Side-chain changes in a minibinder against Hsp90

This site on the molecular chaperone Hsp90 from Eubacteriales poses a mixed chemical problem. Acidic side chains and exposed backbone lie beside a nonpolar patch of methionine, leucine and phenylalanine, with loops rich in proline, serine and cysteine nearby. A binder has to cover the greasy surface while compensating polar groups for any water it displaces.

The target sequence, possibly a single domain of the protein: MNDNVKEYVVQKVKEMIDAPSCSTEAKTAGNNWINSLGTENEAQETKKLIKELEQDIMPIDMLIDFTASDAGVKLFGKEMAENINQHAKEIKNGGAIYCDCPACAAAAAVLEKKDELIKV

The starting binder, 64 residues in three helices: NLKEMVKRFKEILNENIKKKKAGQLSKEGYIKIKRFATVIFGILEISGAEELLKELQEVYEEFQ

Backbone model:
């Protein structure tokens, strides 16, 4: 793995952990991964981190479908659901495949390097 | 409006906490809730609603 790639991913994981929106599970996975770097546990913690992020990150099509649904309008309220739905469609047209909220953006950046991380 | 969103999501979480304890929550259902929670936490963070975010996180930790 390129040292610049590892440094980039470490920085993105730290950004994710520091976000107020980061879940306890994601924070734990991120911290465990950072602490495992250079140890025999790195490969296992890398797989755990990737699995957690894939489960936390919101696919853009799922966000679009939900905010257009009656359940989504009920949860968010009509105005917020419409705003989220329109924003999600706009970023999808720009090439996004995930929600662009702070936690999802950091997770997406890590997942973009998934194949390089696994090749350790 | 943010308070109503949090109230409604807490109701969803509490219902699914009961399902999880009864062994009735599928893996797909668990992941779906996690993804919606990520979006809602993001909205609360962007809005500066730190007290609502902390309140919701406490219930979410029981779900996890």
């Amino acid at each position: 793995m390129n040292d610049n790639v590892k440094e980039y991913v470490v920085q993105k994981v730290k950004e994710m952990i520091d976000a107020p929106s980061c879940s306890t599970e994601a924070k734990t996975a991120g911290n465990n991964w950072i602490n495992s770097l250079g140890t025999e546990n790195e490969a296992q913690e890398t797989k755990k981190l990737i699995k957690e992020l894939e489960q936390d990150i919101m696919p853009i099509d799922m966000l679009i479908d939900f905010t257009a649904s009656d359940a989504g309008v009920k949860l968010f309220g009509k105005e917020m659901a419409e705003n989220i739905n329109q924003h999600a469609k706009e970023i999808k047209n720009g090439g996004a495949i995930y929600c662009d909220c702070p936690a999802c953006a950091a997770a997406a950046a890590v997942l973009e390097k998934k194949d390089e991380l696994i090749k350790v | 409006n943010l308070k109503e969103m949090v109230k409604r999501f807490k109701e969803i979480l509490n219902e699914n906490i009961k399902k999880k304890k009864a062994g009735q929550l599928s893996k797909e259902g668990y992941i779906k809730i996690k993804r919606f929670a990520t979006v809602i936490f993001g909205i609360l963070e962007i809005s500066g609603a730190e007290e609502l975010l902390k309140e919701l996180q406490e219930v979410y930790e029981e779900f996890q």

All structures and binding outcomes here are a model's predictions, not measurements. Each variant is compared with the parent sequence, meaning the best design up to that point.

1. Changing N to F at position 1 lowers predicted affinity. At the binder's tip, asparagine only grazes target M80 and phenylalanine only grazes target E79, so the ring finds little to cover. Farther away, binder E61 and Q64 lose their hydrogen bonds to target T24 and E25. The change is dropped.

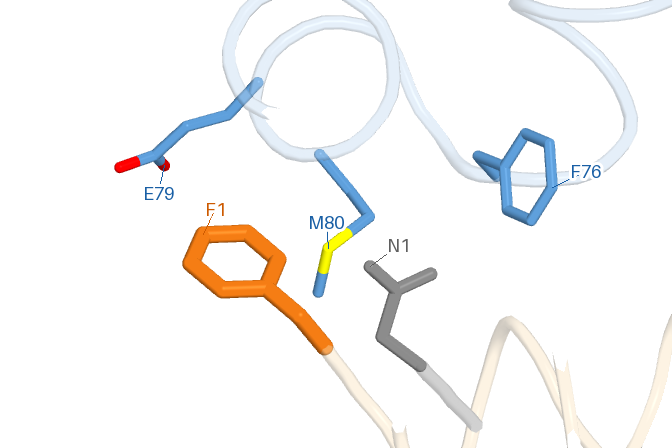
N to F at position 1, with the old side chain gray, the new one orange, and target F76, E79 and M80 blue. In every panel, a dashed line is a polar contact in that particular model; only those that persist from model to model count as bonds in the text.

2. With G to Y at position 42, the variant scores below the parent sequence. Glycine in helix 2 makes little contact, whereas tyrosine rests against target C101 and P102. However, hydrogen bonds from binder T38 to the target D56 backbone and from binder E45 to target S21 disappear. The ring may crowd its neighbors out of place, and glycine stays.

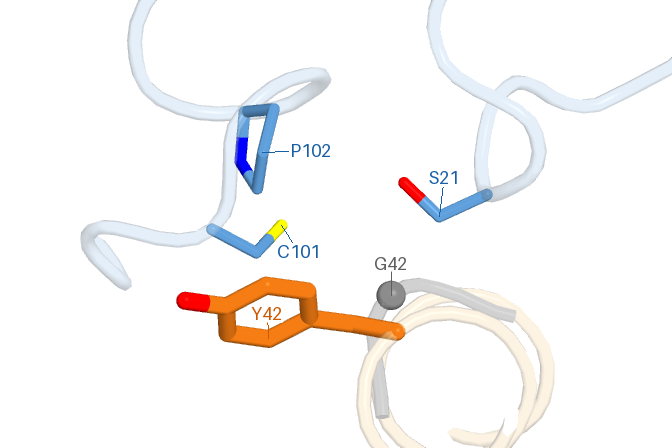
G to Y at position 42, with target S21, C101 and P102.

3. Changing M to G at position 5 is predicted to destabilize the complex. Methionine in helix 1 lies against target L75 and F76. The variant cannot be placed reliably on the target, so its contacts are unknown. Glycine removes a nonpolar side chain and tends to loosen helices, and either effect could matter. Methionine is retained.

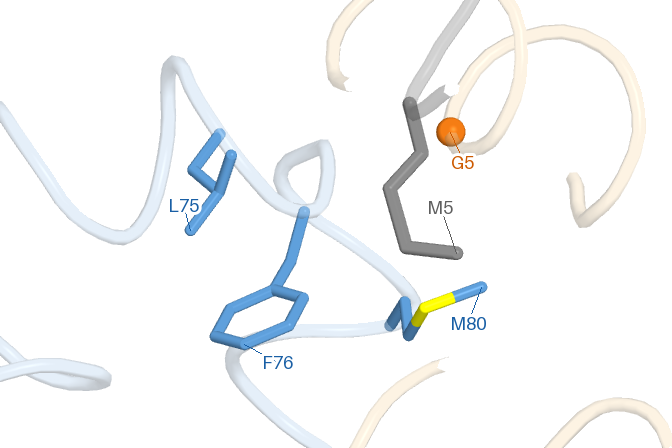
M to G at position 5, with target L75, F76 and M80.

4. On changing F to I at position 36, predicted affinity rises sharply. Phenylalanine in helix 2 contacts target M58 and F66. Isoleucine keeps only F66, while binder L53 gains contact with target S21. The smaller side chain may let the binder settle more comfortably against the nonpolar patch. This variant becomes the parent sequence.

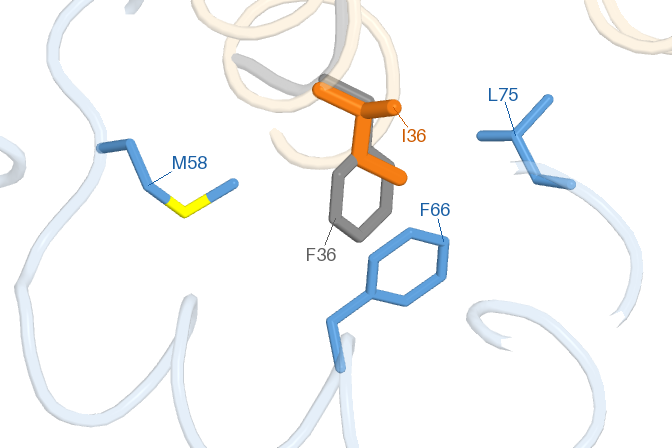
F to I at position 36, with target M58, F66 and L75.

5. The variant with R to E at position 35 is predicted to bind much more weakly. Arginine in helix 2 donates hydrogen bonds to the backbone of target E54 and I57 and lies along I57, M58, P59 and M62. Glutamate keeps only the M58 contact. Its carboxylate cannot donate to backbone carbonyls and is probably repelled by the acidic surroundings, so arginine stays.

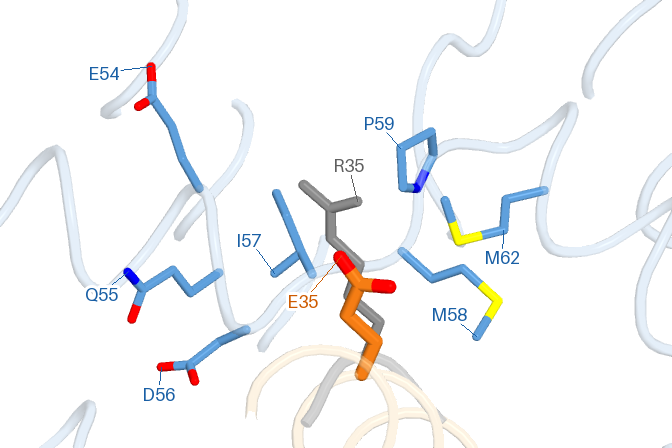
R to E at position 35, with target E54 through P59 and M62.

6. Changing R to F at position 35 scores far below the parent sequence and is discarded. The ring touches target D56, M58, P59 and M62, but arginine's backbone hydrogen bonds are gone. So are those from binder K34 to target Q55 and binder T38 to target D56. Nonpolar contact apparently cannot replace a positively charged donor here.

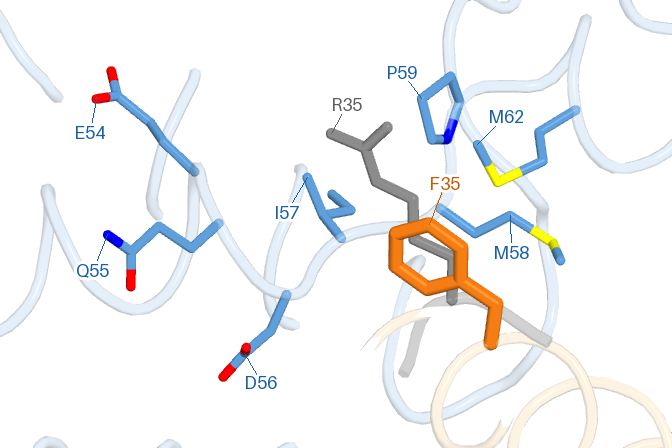
R to F at position 35, with target E54 through P59 and M62.

7. Combining L to F at position 2 with E to K at position 61 leaves predicted affinity about level. In helix 1, phenylalanine meets target M80, which leucine hardly reaches. In helix 3, lysine gives up glutamate's hydrogen bond to target T24. The effects may cancel or may both be small, and neither change is kept.

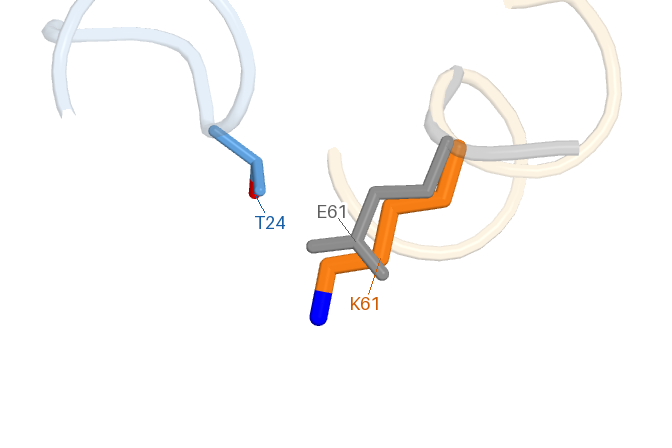
E to K at position 61, with target T24.

8. With R to L at position 8, the variant scores about the same as the parent sequence. Arginine in helix 1 touches target L75, and leucine touches both K74 and L75. The positive charge seems dispensable here, but leucine offers no clear advantage and is not adopted.

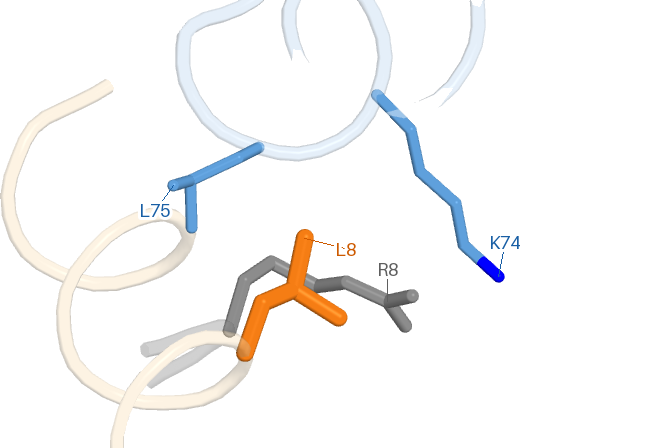
R to L at position 8, with target K74 and L75.

9. Changing Q to T at position 64 has little effect on predicted stability. Either side chain at the binder's last position leans on target E25, which may explain the tolerance. Glutamine remains.

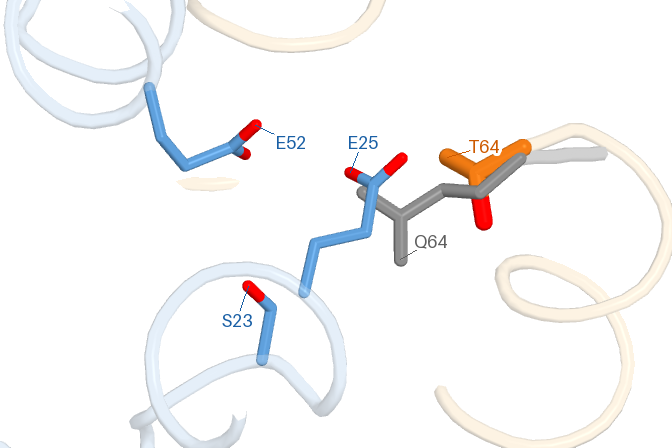
Q to T at position 64, with target S23, E25 and E52.

10. After changing I to R at position 43, predicted affinity holds roughly steady. Isoleucine in helix 2 contacts target F76, while arginine reaches target M80 and I84, and binder M5 also picks up M80. Arginine's long carbon stem plausibly trades one nonpolar contact for another. The parent sequence is unchanged.

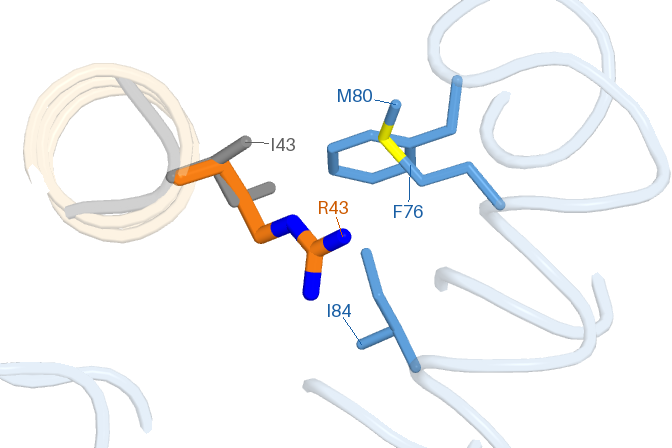
I to R at position 43, with target F76, M80 and I84.

11. Together, F to A at position 9 and I to L at position 36 are predicted to destabilize the complex. Alanine in helix 1 loses most of phenylalanine's contact with target L75. Leucine keeps target F66 and adds L75, while binder R35 parts from target M62. The missing ring, leucine's different branching or both could be responsible, and the pair is dropped.

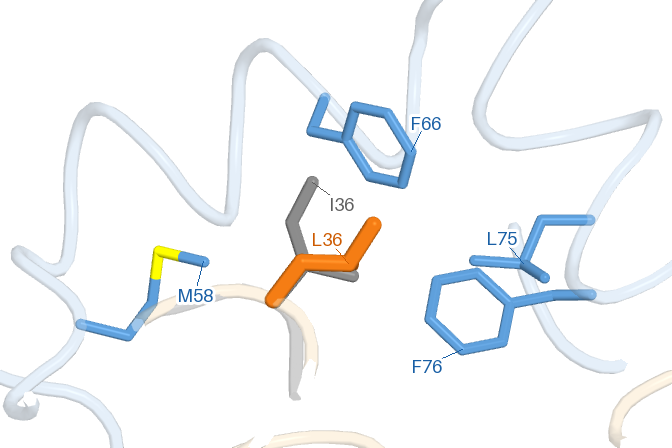
I to L at position 36, with target M58, F66, L75 and F76.

12. The variant with R to K at position 35 and I to L at position 43 is predicted to bind more tightly. Lysine preserves the hydrogen bonds to the backbone of target E54 and I57 and adds one to that of Q55. Leucine, like isoleucine, sits against target F76. Lysine's compact ammonium group may suit this cluster of carbonyls, though neither change is tested alone. Both enter the parent sequence.

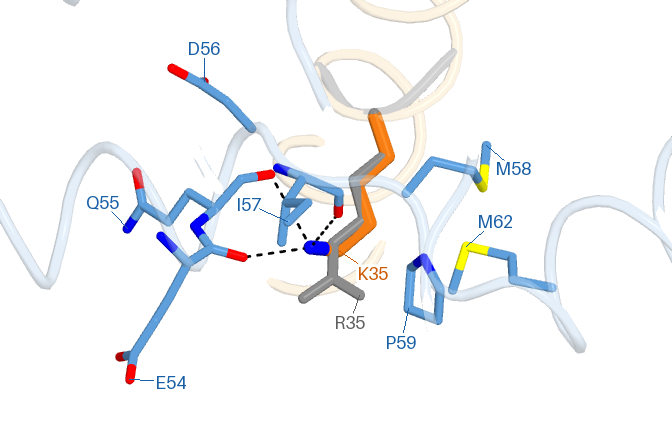
R to K at position 35, with target E54 through P59 and M62.

13. Changing Y to W at position 60 is predicted to stabilize the complex. Tyrosine in helix 3 touches target S23, whereas tryptophan lies against target S21 and hydrogen-bonds to its backbone. The indole offers a broad face and an NH donor, which may suit this loop. Other contacts shift too: binder T38 and V39 gain target C104 and F76, respectively, while binder M5 loses target L75. Tryptophan is carried forward.

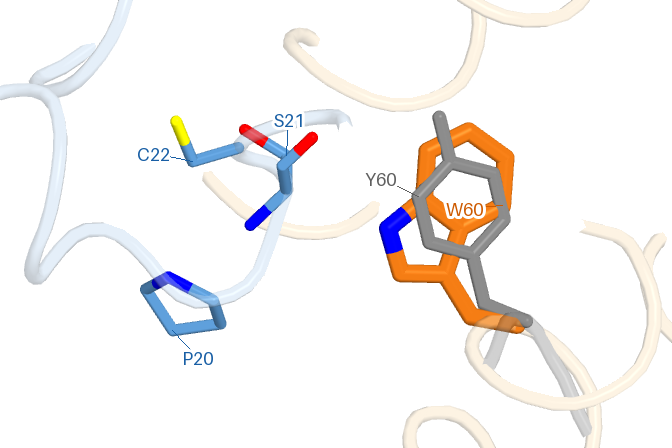
Y to W at position 60, with the old binder laid onto the new pose beside target P20, S21 and C22.

14. With L to I at position 43 and Q to P at position 64, predicted affinity falls steeply. Isoleucine keeps target F76 and adds M80. Proline loses glutamine's contact with target S23 and its hydrogen bond to the T24 backbone, and binder Q57 loses its bond to target P20. Proline may distort the end of helix 3, but reversing the earlier change at position 43 could also contribute. Neither is kept.

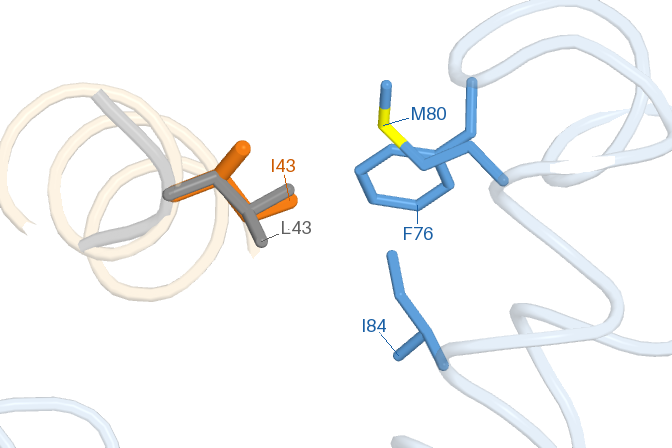
L to I at position 43, with target F76, M80 and I84.

15. Pairing L to K at position 2 with T to W at position 38 scores far below the parent sequence. Position 2 only brushes target M80 either way. Threonine in helix 2 touches target C104, while tryptophan reaches target M16, S23, A26, D56, A103, C104 and A107 and hydrogen-bonds to S23. These added contacts do not explain the loss. The ring may be too bulky, although an effect of lysine cannot be excluded, and both are discarded.

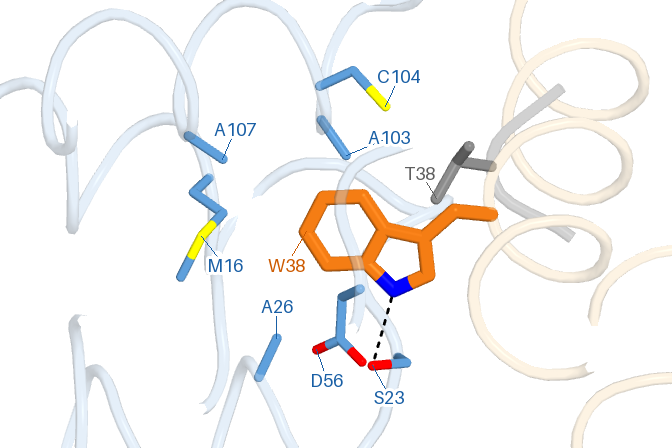
T to W at position 38, with target M16, S23, A26, D56, A103, C104 and A107.

16. Changing I to Y at position 46 leaves predicted affinity essentially unchanged. Isoleucine in helix 2 just skims target P102, and tyrosine finds no consistent partner, suggesting a peripheral position. Isoleucine stays.

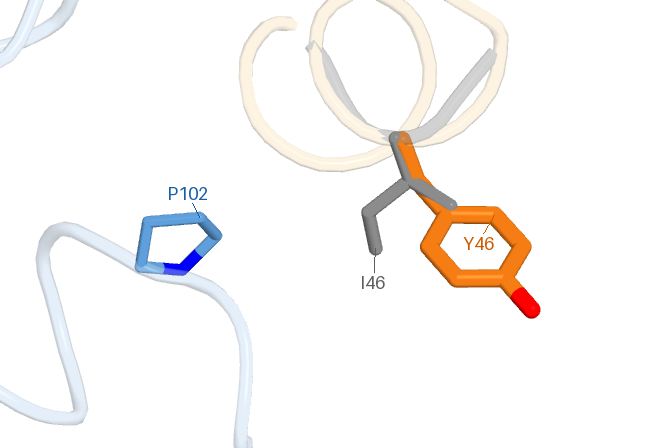
I to Y at position 46, with target P102.

The best design overall is variant 13, which carries R to K at position 35, F to I at position 36, I to L at position 43 and Y to W at position 60. Its interface is modelled with confidence, and it is predicted to bind much more tightly than the starting binder.

Its sequence: NLKEMVKRFKEILNENIKKKKAGQLSKEGYIKIKKIATVIFGLLEISGAEELLKELQEVWEEFQ

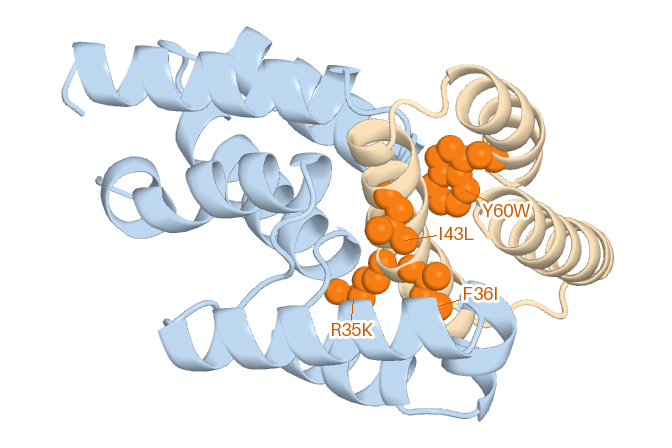
The whole final complex, with the target pale blue, the binder pale orange, and side chains that differ from the start as orange spheres.

The predictions favor a binder whose second helix serves both the acidic and the nonpolar parts of the site. Binder K34 forms salt bridges with target E25, E52 and D56. Position 35 calls for a positively charged donor, lysine in the best design, facing the backbone of target E54, Q55 and I57. Medium-sized aliphatic side chains at binder positions 36, 39, 40 and 43 cover the patch around target F66 and F76, with isoleucine strongly preferred to phenylalanine at 36. From helix 1, binder M5 and F9 help cover target F76 and L75. On helix 3, tryptophan at position 60 is favored over tyrosine against the target's S21 loop.

Binder positions 8, 43, 46 and 64 tolerate the single changes tried. The predictions argue against glutamate or phenylalanine at 35, glycine at 5, tyrosine at 42 and phenylalanine at 1. Tryptophan at 38, proline at 64 and alanine at 9 are also suspect, though each appears only alongside another change. On this surface, matching size and hydrogen-bonding chemistry appears to matter more than simply adding contact.